Student: How does a binder cover a greasy, aromatic surface bordered by positive charges? That is the problem at this site on signal peptidase I from Victivallis.

The target sequence is: MNYIYHGNSMKRVFQAGDVPELREIPFHEFQRGDIVCFRRPDGAEVIHRVYHTAPEALTTWGDNNLRPDPEPVRAEWNPRLAVGFRRGGNRYALPRGHAGMRQFRFNRLRFHLRRLCGIPFRFLARGARWWGIRQLEYETFARDRHYFYRGKPIARKRKNGPLEYRRWYYRLFFFIQEDDSVSR

The starting 68-residue minibinder is: SEEEEFEEFIELALNLLRDAIKMVRKLKKKDPNDPKAKALEKFIKFLLFIFRVLDNEEGIKEAEDFLQ

The predicted pose of the binder on its target:
Amino acid sequence: MNYIYHGNSMKRVFQAGDVPELREIPFHEFQRGDIVCFRRPDGAEVIHRVYHTAPEALTTWGDNNLRPDPEPVRAEWNPRLAVGFRRGGNRYALPRGHAGMRQFRFNRLRFHLRRLCGIPFRFLARGARWWGIRQLEYETFARDRHYFYRGKPIARKRKNGPLEYRRWYYRLFFFIQEDDSVSR
Amino acid sequence: SEEEEFEEFIELALNLLRDAIKMVRKLKKKDPNDPKAKALEKFIKFLLFIFRVLDNEEGIKEAEDFLQ
């Protein structure tokens, strides 16, 4: 019988309707960073990240949840490893161990930044904004302005278009005002 | 890939931390109460928060050592 993902606790990994591919493994083989599906005593099925392992318990945490789960997962809850998932007709692999923890930590960062939207800009006084822009090298190329930090492309400003950051997180560091042109 | 993106993020954050520390020291040498230096110290505290979320020991140590 297939488990179908629903809810928001792992939404940065799964979407509603995804079908996790589950594998039974020995309890001691679960690693920090694995994604585990288990059945609580009240009958609820949960799929969360393993955050801490102990001989008889797993501490779990939904990537999109504020707090870890209050009850540790026990072996009798039938924990199963999520090795991947299906979405539509496509199959996707899930990372384990260290790679799983990197995914978790990035998702934790995304979680915190969405809750604090706007706050980092309040703490970066007007003076610090000038510094972020000045760390960038730029060149104008076919009427587009391209921004670089230490040779890496950061953003592009088309003449009549929006500023486009190459990565979502660059806007946290390089607050570039679209109406504020600064020549170097 | 996500692995490559994560590593690039860490490298970027560490470089920004080091560049920000250097600038704060430069500004404070001219004026210990420089308001731009104070603003950059807040930015360094924001980077420290990021390193703590990511559990990056190198970033945590460098930021904490400077902020003490």

Tutor: Two binder helices lie against the site, and each candidate is compared with the working design, the best so far. All structures and binding effects here are computed and would need testing by experiment.

Student: What is the net effect of F9R?

Tutor: A predicted loss. In the first helix, binder F9 nestles among target F106, L109, Y169 and F173. Arginine keeps only Y169 and the binder shifts, suggesting that a charge suits this hydrophobic patch poorly.

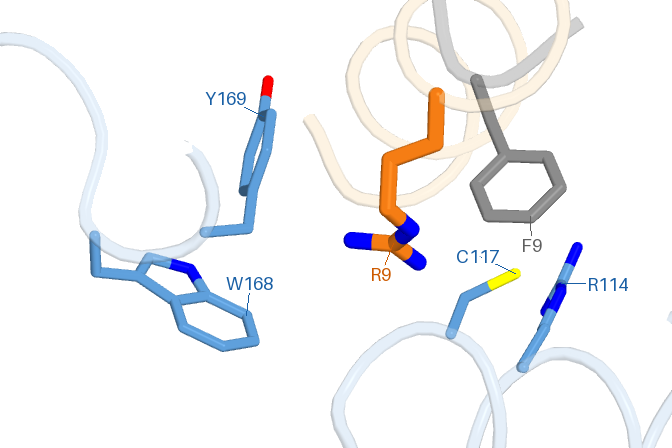
F9R near target R114 and Y169, with the old binder overlaid on the new pose, the old side chain gray, the new one orange and target residues blue. Dashes in these pictures mark polar contacts in a single prediction; only those that persist from model to model count as bonds in the text.

Student: Quick check on F49W/L54F: gain, loss, or wash?

Tutor: A predicted wash, so neither is kept. In the second helix, W49 loses phenylalanine's contact with target H112, while F54 meets target R105 and L109 as leucine does.

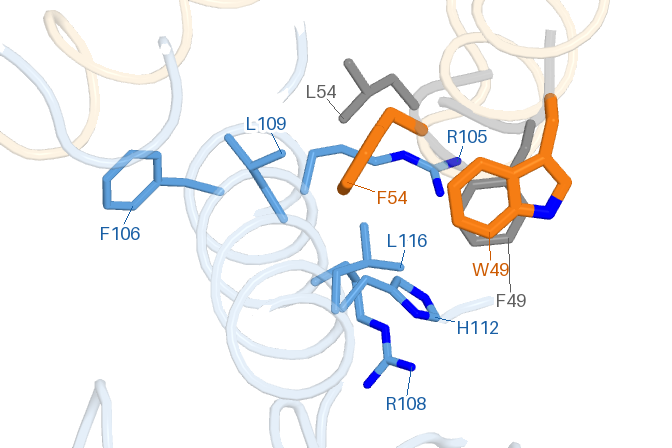
F49W/L54F with target R105, L109 and H112.

Student: What consequence does A39T/L54K have?

Tutor: Binding is expected to weaken. Binder T39 settles against target G127 and A128, but K54 loses target R105, keeping L109. Lysine may be repelled by that arginine, though the pair does not isolate either edit.

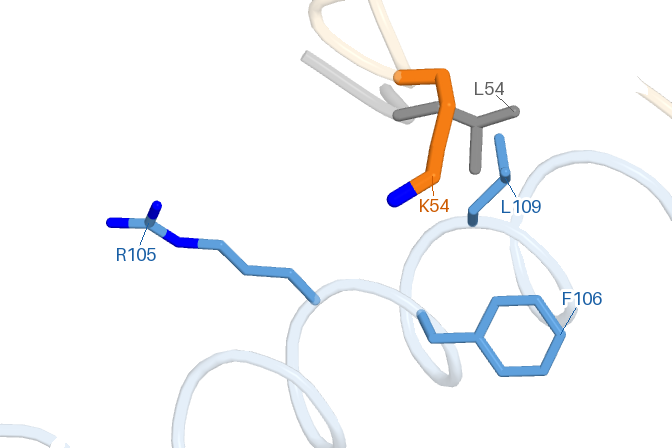
L54K with target R105, F106 and L109.

Student: What is the net effect of K42T?

Tutor: None is predicted, so K42 stays. This second-helix lysine has no stable target partner. Threonine reaches target L124, without evident benefit.

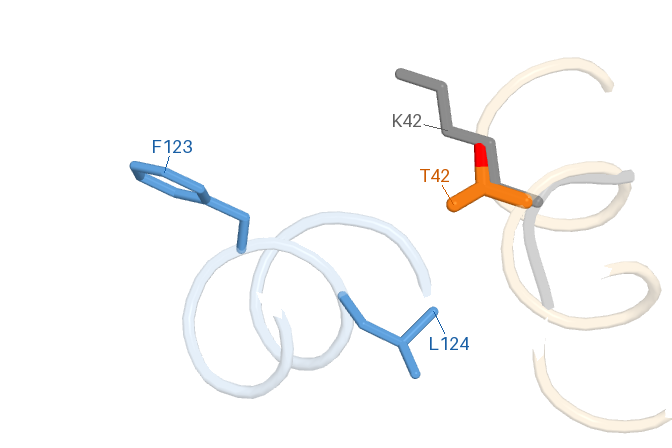
K42T with target F123 and L124.

Student: Is F46V a gain, loss, or wash?

Tutor: A predicted gain, and this candidate becomes the working design. The smaller second-helix side chain trades target L113 for F121 and L124. Elsewhere, binder E2 and E5 gain salt bridges to target R110, so the benefit may be partly indirect.

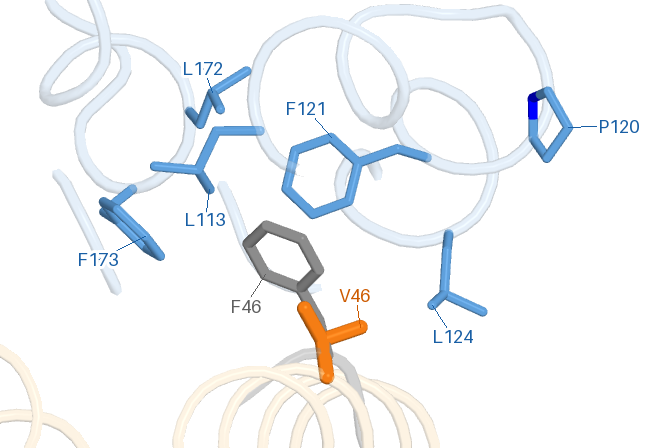
F46V with target L113, F121 and L124.

Student: What does E8Q/E11D do to binding?

Tutor: Modelled binding weakens. Binder E8 forms salt bridges with target R166 and R167, whereas neutral glutamine only hydrogen-bonds to R167. The shorter D11 hardly reaches target K152, losing that bridge too. Weaker charge pairing along the first helix is a plausible cause, through either edit or both.

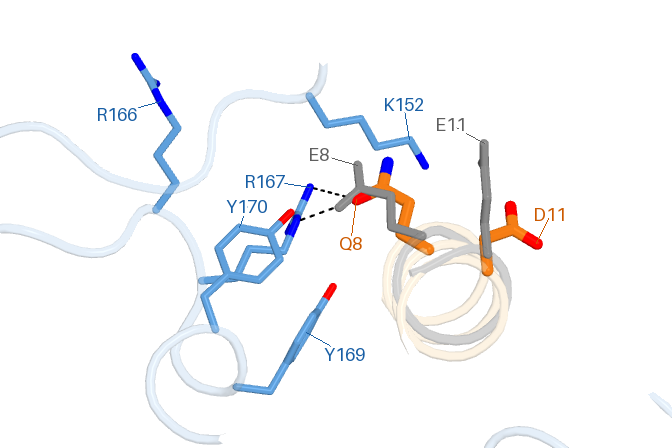
E8Q/E11D with target K152, R166 and R167.

Student: What is the net effect of adding E2D/F49W to the working design?

Tutor: A computed gain, and both edits carry forward. Binder D2 preserves the salt bridge to target R110, while W49 keeps target H112 and adds L109. The broader ring may help, but it finds no lasting partner in the F49W/L54F candidate, and neither edit can take sole credit here.

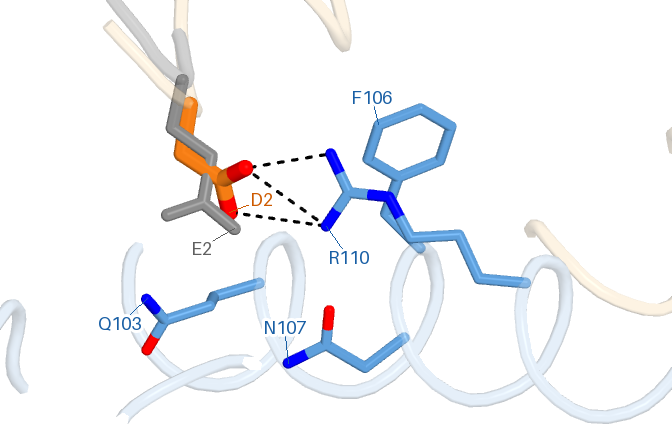
E2D with target Q103, F106, N107 and R110.

Student: Quick check on F9M/K36M: gain, loss, or wash?

Tutor: A large predicted loss. Binder M9 keeps the ring's partners, and M36, like lysine, rests on target W130, so those contacts do not explain it. Flexible methionine may fill the space at 9 less well, but the edits are not separated. Binder E8 and E11 also rearrange or lose salt bridges.

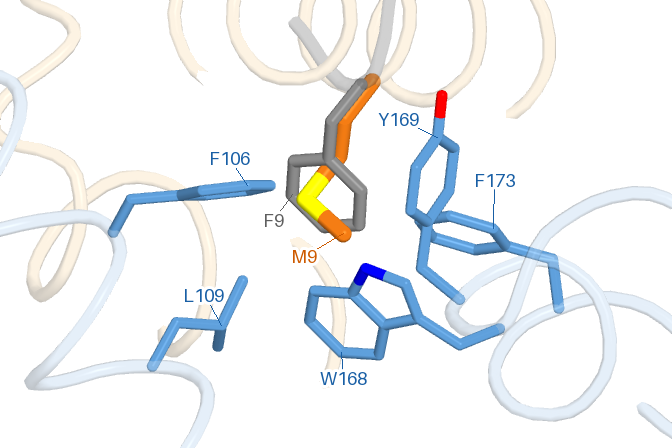
F9M with target F106, L109, Y169 and F173.

Student: What consequence does N15H have?

Tutor: Predicted binding is about the same, so N15 stays. Both first-helix residues lie against target Y149 and R150. The hydrogen bond to Y149 involves backbone and survives the swap.

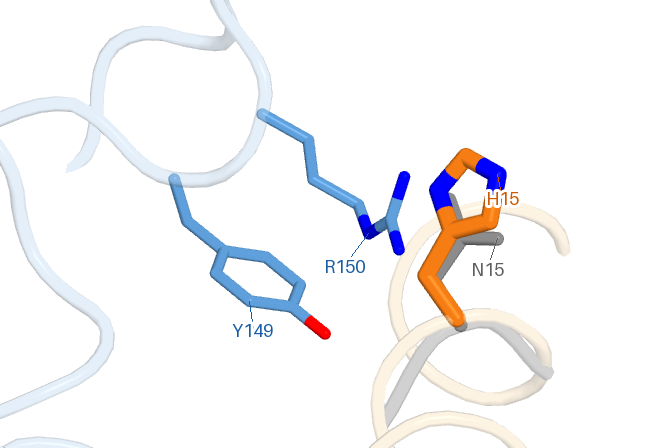
N15H with target Y149 and R150.

Student: What is the net effect of E5Q?

Tutor: A modelled loss. Binder E5 forms salt bridges with target R110 and R167. Glutamine is similar in size but loses both, along with packing against target F106, which suggests that the charge matters. Binder D2 and E3 lose their bridges too.

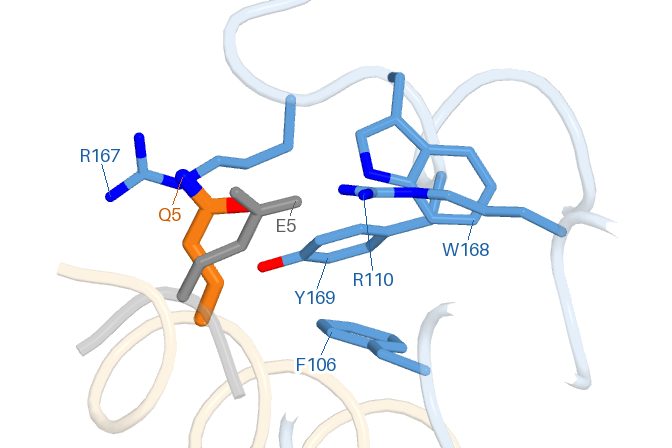
E5Q with target F106, R110, R167 and Y169.

Student: And V53A: gain, loss, or wash?

Tutor: A computed wash, and V53 stays. Near the second helix's end, valine touches target R108 and L109, while alanine only grazes R105 and L109. Binder L54 gains contact with target R105, perhaps compensating.

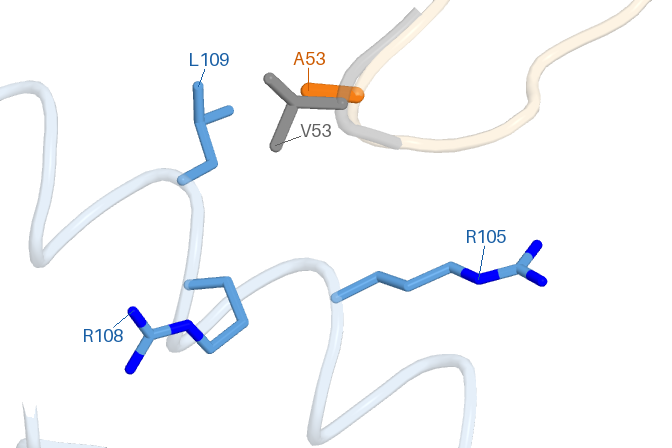
V53A with target R105, R108 and L109.

Student: How does M23Y/V46F affect binding?

Tutor: It is predicted to strengthen, making this the working design. Binder Y23 keeps methionine's partners, target W130 and W131, and offers them an aromatic ring. The restored F46 now meets target L116 and F173, and binder L47 regains F173. Since valine is favored at 46 earlier, tyrosine is a tempting explanation, but the surroundings differ and neither edit is isolated.

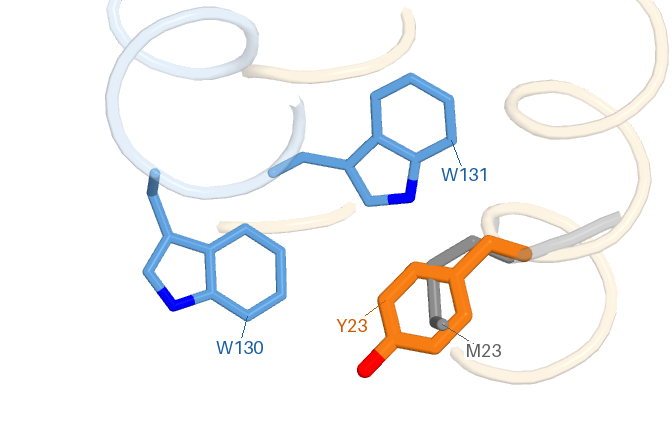
M23Y with target W130 and W131.

Student: What is the net effect of D19M?

Tutor: A predicted loss. In the first helix, D19 lies against target W131, hydrogen-bonds to Y149 and pairs with R150. Methionine holds none of these and the binder shifts, so aspartate probably helps set its position.

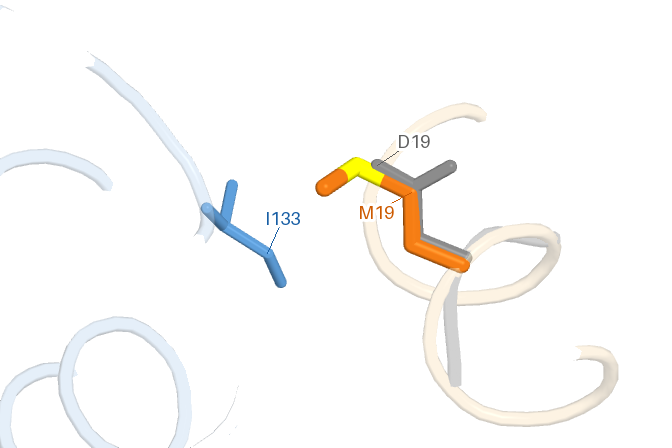
D19M with target I133, the old binder overlaid on the new pose.

Student: Quick check on E5K: gain, loss, or wash?

Tutor: A large computed loss. Binder K5 gives up the bridges to target R110 and R167, merely brushing R167 and Y169. Reversing the charge appears to cost more than removing it with glutamine, as repulsion by the arginines would suggest.

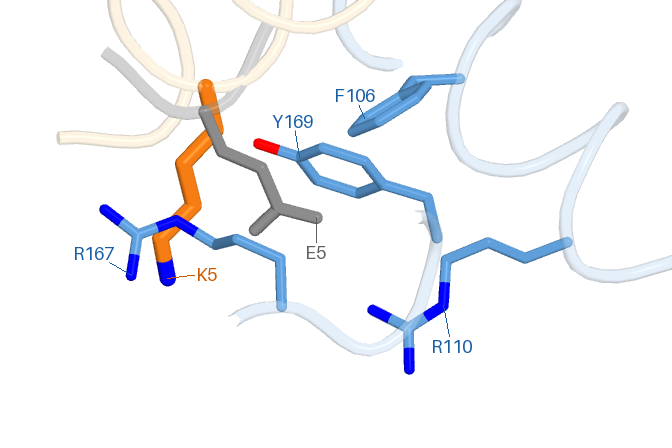
E5K with target F106, R110, R167 and Y169.

Student: What consequence does L16I/Y23M have?

Tutor: Predicted binding becomes much weaker. Binder I16 still meets target W131, Y149, F173 and F174 but loses a backbone hydrogen bond to Y149. M23 still touches target W130 and W131. Isoleucine's branching near the backbone, the missing tyrosine ring, or both could be responsible.

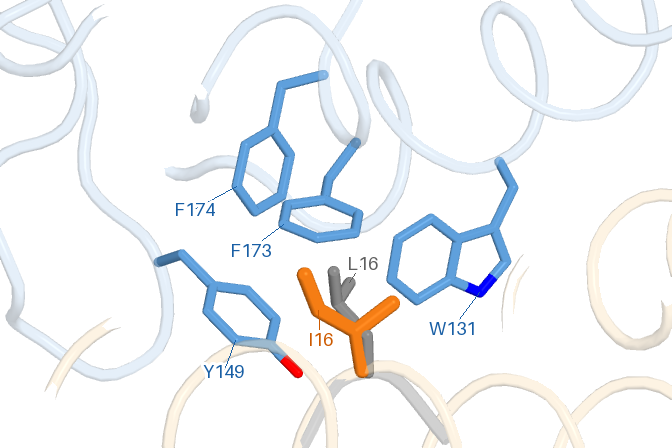
L16I with target W131, Y149, F173 and F174.

Student: What is the net effect of N15H on the current working design?

Tutor: None is predicted, and the edit is not kept. Histidine again preserves the contacts with target Y149 and R150. Binder E11 regains its bridge to target K152 with no clear benefit.

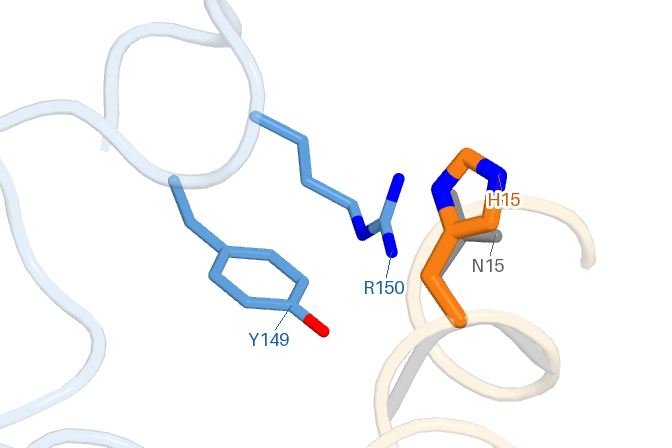
N15H beside target Y149 and R150.

Student: Which candidate is best overall?

Tutor: The one reached through M23Y/V46F, which is predicted to bind far better than the start. With position 46 back at phenylalanine, its net edits are E2D/M23Y/F49W.

Its sequence is: SDEEEFEEFIELALNLLRDAIKYVRKLKKKDPNDPKAKALEKFIKFLLWIFRVLDNEEGIKEAEDFLQ

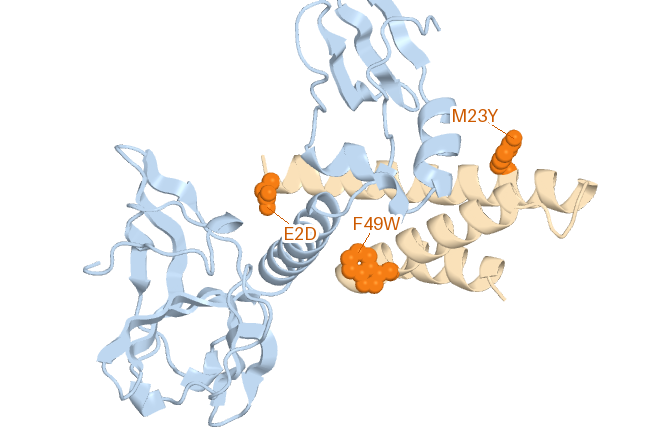
The whole final complex, with the target pale blue, the binder pale orange and side chains that differ from the start as orange spheres.

Student: So what does this target want from a binder?

Tutor: The predictions favor a hydrophobic face edged with acids. On the first helix, F9 and L16 sit among the target's aromatic rings, with Y23 against its tryptophans. On the second, F43, F46, L47 and I50 gather around target F173, while W49 and L54 cover L109. Of these, F43, L47 and I50 are supported by contacts alone, and valine also serves at 46.

Among the acids, the clearest cases are binder E5, facing target R110 and R167, and binder D19, facing target Y149 and R150. Keeping glutamates at 8 and 11 is supported only as a pair. Binder positions 15, 42 and 53 tolerate the edits tried.

The predictions argue against arginine at 9, a neutral or positive residue at 5, and trading D19 for a greasy side chain. Methionine at 9, isoleucine at 16 and lysine at 54 also warrant caution, although each appears only alongside another edit.